Target, nicotinate ribosyltransferase: MSDQVFIGHDYFNAWYVDGALKESAKPDYLNIETLMTVFPDADVYWMDDDMYDELLNGDDYPVDLRDVPLDRMRKIQ

Starting nanobody, numbered sequentially along the chain: QVQLQESGGGLVQAGGSLRLSCAASGSTVSTNVVTWYRQAPGKQREWVATMLPTGATAYASSVEGRFTLSRDNAKNTVYLQMNSLKPEDTAVYYCNLNEDGRNYWGQGTQVTVSS

All structures and outcomes here are computed predictions, not assay results.

The first variant is Asn103His, in the binder's CDR3, where the asparagine hydrogen-bonds to the backbone of target Thr37. It ranks far lower than the starting design, which remains the baseline. No reliable pose emerges, so contacts cannot show why histidine fares poorly in this sequence.

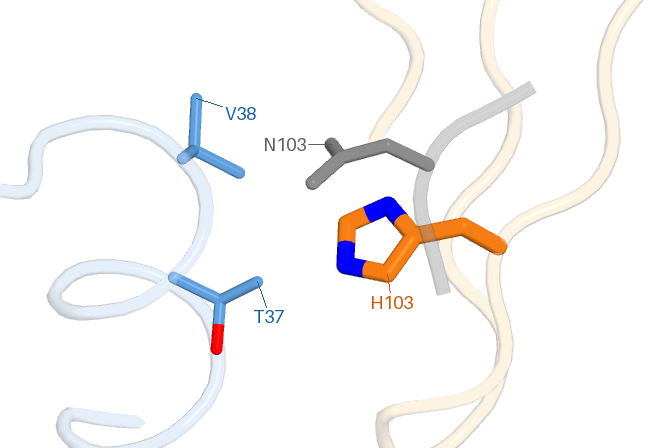
Asn103His beside target Thr37 and Val38, with the old side chain gray, the new one orange and target residues blue. In every panel, a dashed line is a polar contact in that particular model; the text counts only contacts that most of the models share.

Asn98Arg replaces a CDR3 residue that hydrogen-bonds to target Thr37 and rests against Val38. The variant falls far below the baseline and cannot be placed on the target with confidence. A long, charged side chain may be hard to fit against this helix.

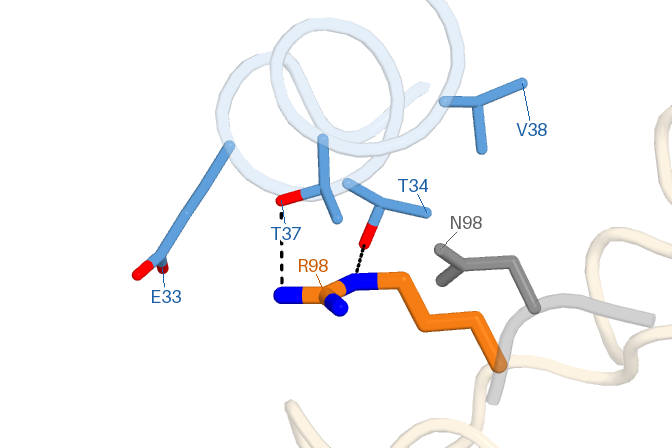
Asn98Arg with target Glu33, Thr34, Thr37 and Val38.

Thr54Ser and Thr57Pro in CDR2 come together with Asn98Gly and Asn103Thr. Thr54 hydrogen-bonds to target Glu23 and touches Tyr29, Thr57 grazes target Trp15 and Lys22, and both asparagines bond to target Thr37. The rank is about the same, and the baseline stays. Ser54 and Gly98 keep only faint contacts, Pro57 has no lasting one, and Thr103 lies against target Thr37 and Val38. New backbone hydrogen bonds from binder Asp100 and Gly101 to target Thr34 may offset the losses.

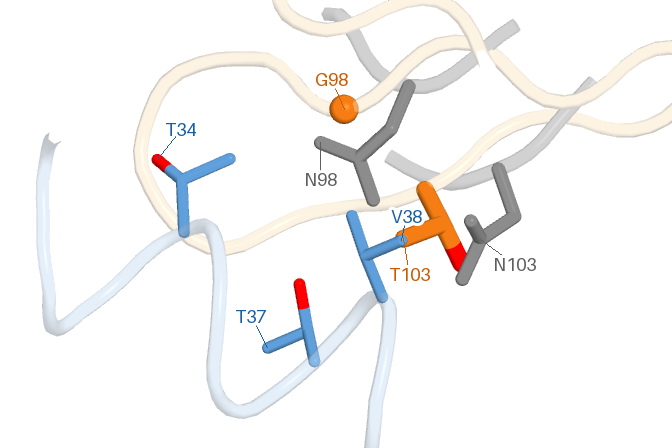
Asn98Gly and Asn103Thr with target Thr34, Thr37 and Val38.

Ala58Gly removes a CDR2 methyl group that sits against target Trp15, Val17 and Lys22. The variant ranks higher and becomes the baseline. Gly58 only brushes Trp15, so added contact is not the explanation. The methyl may crowd this patch, or glycine may let the backbone settle more comfortably.

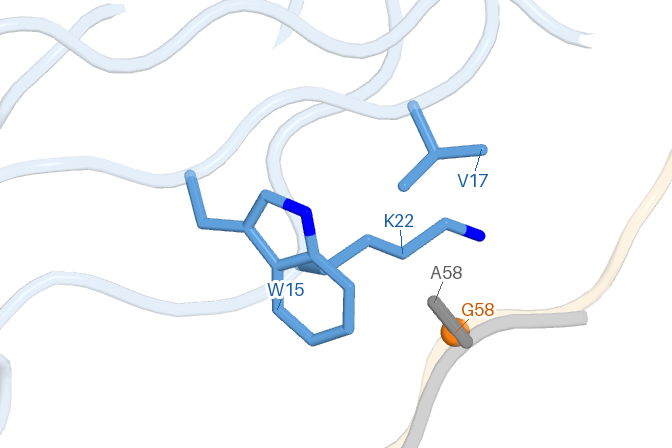
Ala58Gly with target Trp15, Val17 and Lys22.

Asn98Ile puts a branched hydrocarbon in place of the amide that bonds to target Thr37 and touches Val38. The rank holds roughly level, and the change is not kept. Ile98 meets target Thr34, as does binder Val33, and binder Leu52 reaches target Leu35. These gains plausibly balance the lost hydrogen bond and the separation of binder Val33 and Thr50 from target Val38 and Phe39, respectively.

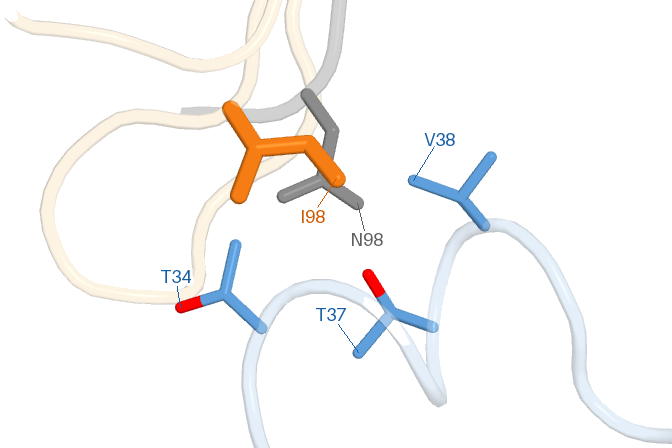
Asn98Ile with target Thr34, Thr37 and Val38.

The next variant combines Thr54Asp, Ala56Leu, Thr57Ile and Asn98Arg. In the baseline, Thr54 bonds to target Glu23, Ala56 lies against that same glutamate, Thr57 skims target Trp15 and Lys22, and Asn98 bonds to target Thr37. It ranks far lower, with no dependable pose. Arg98 has already fared badly alone, while Asp54 could repel Glu23 and Leu56 could crowd it, but their effects cannot be separated.

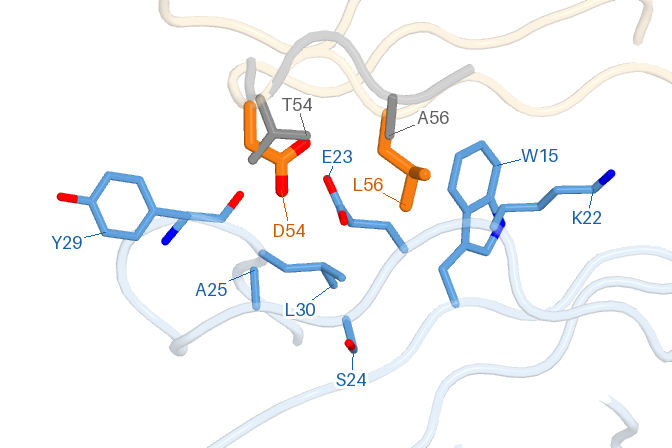
Ala56Leu and Thr54Asp laid onto the earlier design's pose, near target Trp15, Lys22, Glu23 and Tyr29.

Leu52Val shortens a CDR2 side chain that contacts target Trp15, Glu23 and Leu30. This ranks higher and is carried forward with Gly58. Valine keeps Trp15 and Leu30 but leaves Glu23. It probably fits the hydrophobic patch without pressing nonpolar atoms against the carboxylate that binder Thr54 engages.

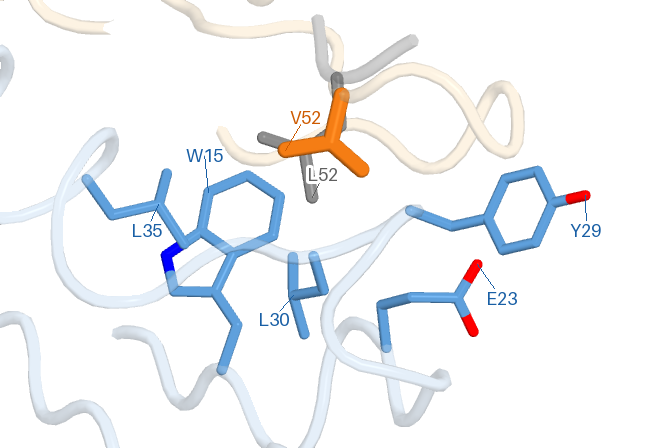
Leu52Val with target Trp15, Glu23, Tyr29, Leu30 and Leu35.

Thr31Arg in CDR1 is tried with Val52Leu, Pro53Arg and Thr54Ser. Thr31 has no persistent contact, Val52 sits on target Trp15 and Leu30, Pro53 grazes target Tyr29, and Thr54 touches Tyr29 while bonding to target Glu23. The combination ranks far lower. Arg31 finds no steady partner, Arg53 bonds to the backbone of target Asp28, and Ser54 keeps the Glu23 bond but loses threonine's packing. Leu52 again meets Glu23, a likely contributor, though it is not isolated here.

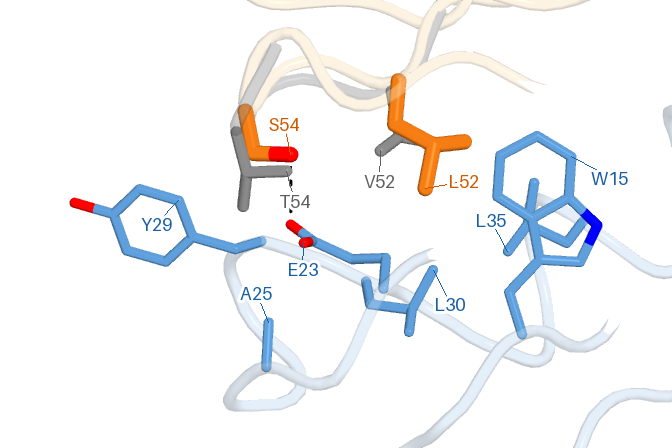
Val52Leu and Thr54Ser near target Trp15, Glu23, Tyr29 and Leu30.

Another variant carries Thr28Ile, Val52Leu, Gly58Ala and Gly101Leu. Thr28 in CDR1 makes no steady contact, Val52 rests on target Trp15 and Leu30, Gly58 brushes Trp15, and Gly101 in CDR3 skims target Thr34 and Thr37. Its rank is far below the baseline. Ile28 stays unengaged, Leu52 and Ala58 resume their old contacts, and Leu101 reaches target Glu33 and Thr34. Binder Val33 shifts from target Val38 to Thr34, and binder Asn98 loses its bond to Thr37. Undoing two favorable changes probably accounts for much of the drop.

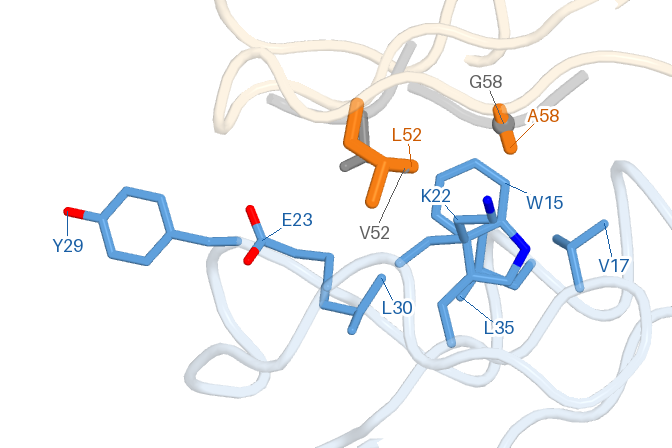
Val52Leu and Gly58Ala near target Trp15, Val17, Lys22, Glu23 and Leu30.

Asn98Ile returns, now alongside Val52, again replacing the amide that meets target Thr37 and Val38. The rank is essentially unchanged, so Asn98 stays. Ile98 lies against target Thr34 and Thr37, binder Val33 moves from target Val38 to Thr34, and Val52 gains target Leu35. Binder Thr50 leaves target Phe39, and both asparagine bonds to Thr37 are gone. It looks like an even trade of hydrogen bonding for packing.

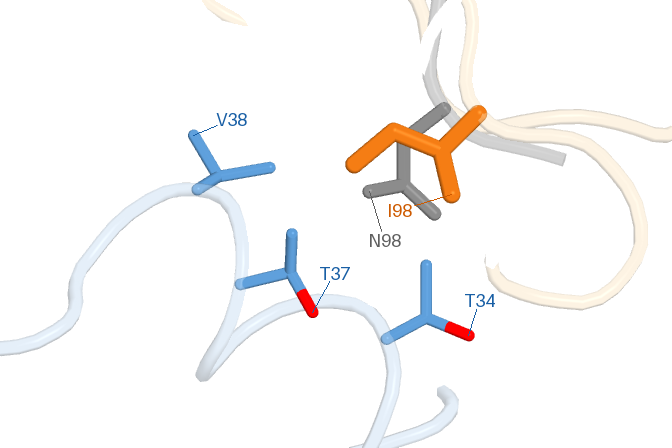
Asn98Ile beside target Thr34, Thr37 and Val38.

Ala56Asn adds an amide to the small CDR2 residue resting on target Glu23. The variant ranks far lower. Asn56 hydrogen-bonds to Glu23 and the backbone of target Lys22, while binder Asn103 loses its bond to target Thr37. The new bonds may not repay the cost of stripping water from the amide, or the extra bulk may shift the binder.

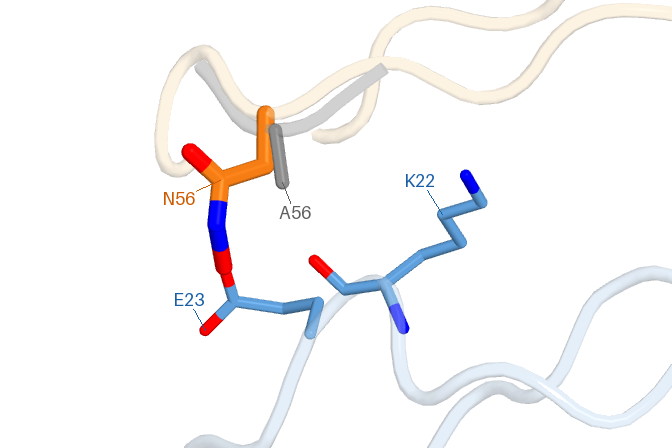
Ala56Asn with target Lys22 and Glu23.

Asn98His places a ring where the amide bonds to target Thr37 and touches Val38. It ranks lower. His98 contacts target Thr34, Thr37 and Val38, but neither it nor binder Asn103 bonds to Thr37. The polar ring apparently compensates for those bonds less well than isoleucine does.

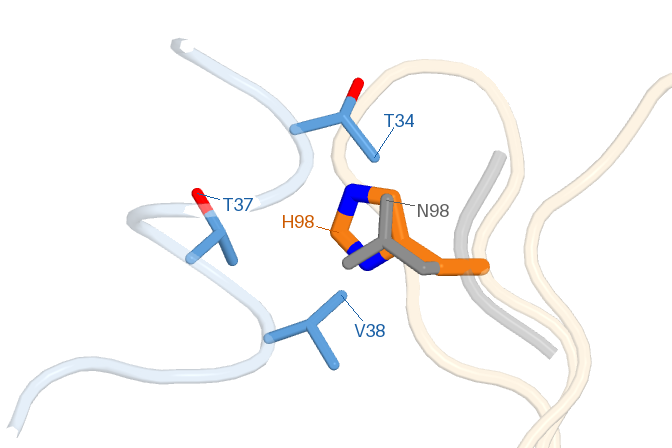
Asn98His with target Thr34, Thr37 and Val38.

Pro53Val, Asn98Ile, Arg102Lys and Asn103His are made together. Pro53 lightly touches target Tyr29, Arg102 in CDR3 has no lasting contact, and both asparagines bond to target Thr37. The variant ranks higher, and all four changes enter the baseline. Val53 and Lys102 engage as little as their predecessors. Ile98 sits on target Thr34, while His103 both hydrogen-bonds to Thr37 and lies against it. Binder Val52 gains target Leu35, as binder Val33 and Thr50 release target Val38 and Phe39. Ile98 alone is neutral and His103 alone is harmful in earlier baselines, so the two may cooperate, although the other changes could also matter.

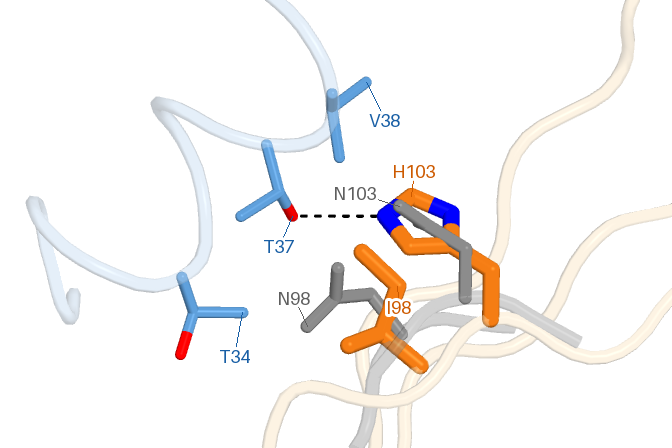
Asn98Ile and Asn103His with target Thr34, Thr37 and Val38.

Val52Leu is next combined with Ile98Val, Gly101Leu and His103Gln. Val52 contacts target Trp15, Leu30 and Leu35, Ile98 touches target Thr34, Gly101 has no steady partner, and His103 bonds to target Thr37. The result ranks lower. Leu52 trades Leu35 for target Glu23, Val98 meets target Thr34 and Val38, Leu101 meets target Glu33 and Thr34, and Gln103 bonds to the Thr37 backbone. Binder Val33, Thr35 and Tyr37 also gain contacts on this helix. A poorer fit at position 52 may outweigh these additions.

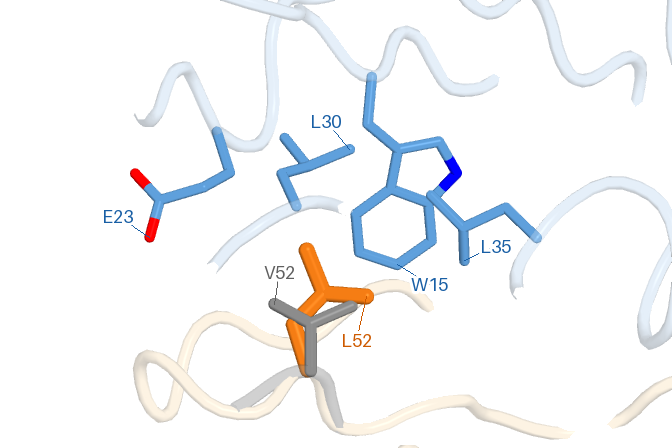
Val52Leu with target Trp15, Glu23, Leu30 and Leu35.

Ile98His exchanges the hydrocarbon on target Thr34 for a polar ring. The rank drops sharply. His98 spreads across target Thr34, Thr37 and Val38, and binder Thr50 regains target Phe39. However, binder His103 loses its bond to Thr37, and binder Val33 and Val52 both leave target Leu35. As before, histidine at 98 seems to make its contacts at the expense of others.

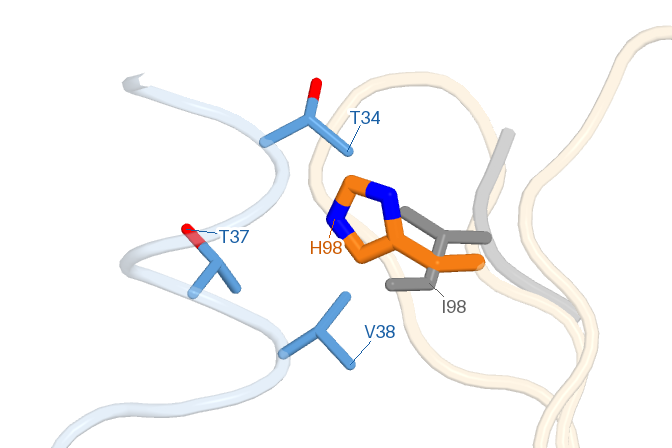
Ile98His with target Thr34, Thr37 and Val38.

Thr54Gln lengthens the CDR2 side chain that hydrogen-bonds to target Glu23 and nestles against it. This ranks far lower. Gln54 and binder Val53 lie against target Tyr29, and the Glu23 bond disappears. Glutamine can donate a hydrogen bond, but its amide probably reaches too far to replace the hydroxyl.

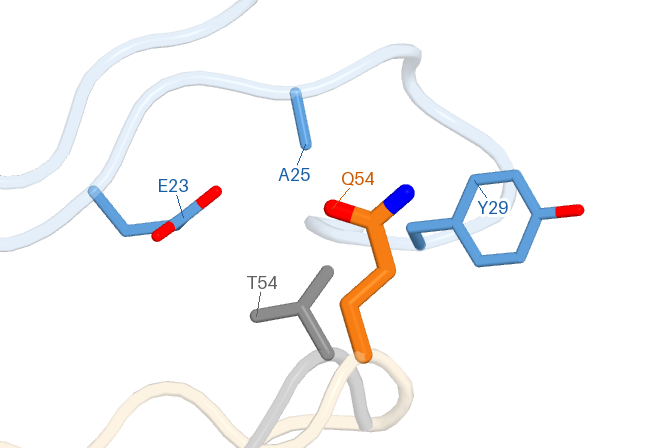
Thr54Gln with target Glu23, Ala25 and Tyr29.

Thr54His puts a ring in place of the same partner of target Glu23. The variant lands far below the baseline. His54 and binder Val53 settle on target Tyr29, and binder Val33 slips from target Leu35 to Thr34. Contact with Tyr29 again appears a poor substitute for the Glu23 bond.

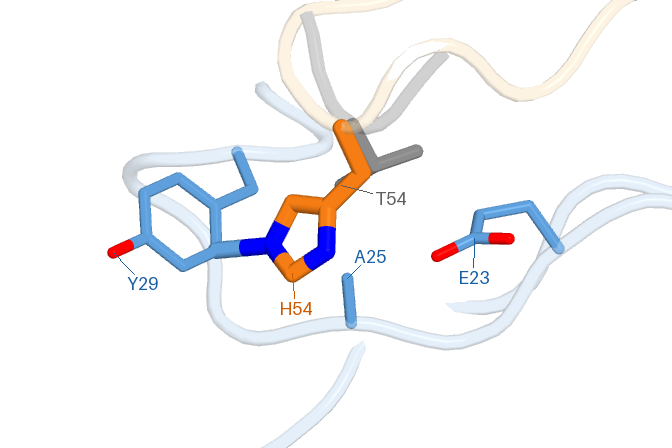
Thr54His with target Glu23, Ala25 and Tyr29.

Val52Leu, on its own, enlarges the residue seated among target Trp15, Leu30 and Leu35. It ranks far lower and yields no trustworthy pose. There are no contacts to interpret, but the result agrees with the other comparisons at this position and suggests that leucine is too long for the site.

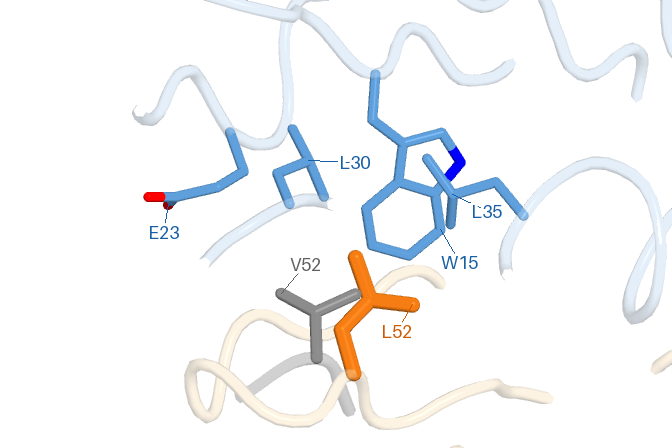
Val52Leu beside target Trp15, Glu23, Leu30 and Leu35.

The best design carries Leu52Val, Pro53Val, Ala58Gly, Asn98Ile, Arg102Lys and Asn103His. It ranks far higher than the start, and its interface is predicted with confidence.

Final sequence: QVQLQESGGGLVQAGGSLRLSCAASGSTVSTNVVTWYRQAPGKQREWVATMVVTGATGYASSVEGRFTLSRDNAKNTVYLQMNSLKPEDTAVYYCNLIEDGKHYWGQGTQVTVSS

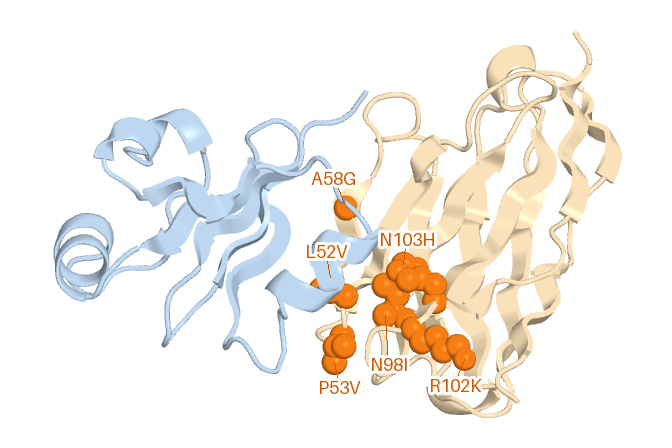
The whole final complex, with the target pale blue, the binder pale orange and side chains that differ from the start as orange spheres.

Against this target, the predictions favor compact side chains in CDR2. Valine at 52 suits the hydrophobic patch of target Trp15, Leu30 and Leu35. Threonine at 54 offers a short hydroxyl to target Glu23, alanine at 56 fits beside that glutamate, and glycine is preferred to alanine at 58. In CDR3, they favor isoleucine at 98 against target Thr34 together with histidine at 103 bonding to target Thr37, a pairing seen only alongside Val53 and Lys102.

Unvaried binder residues complete the modelled interface. Val33 sits on target Leu35, Thr50 on target Trp15, and framework Trp47 on target Ser2, Gln4 and Phe39. The backbone of binder Ser61 bonds to target Ser2, and binder Glu64 forms a salt bridge with target Lys22.

The predictions disfavor leucine at 52, glutamine or histidine at 54, asparagine at 56, arginine or histidine at 98, and histidine at 103 introduced alone. Larger side chains here often add contacts yet rank lower, so a close fit that preserves the Glu23 hydrogen bond is expected to serve better than added bulk.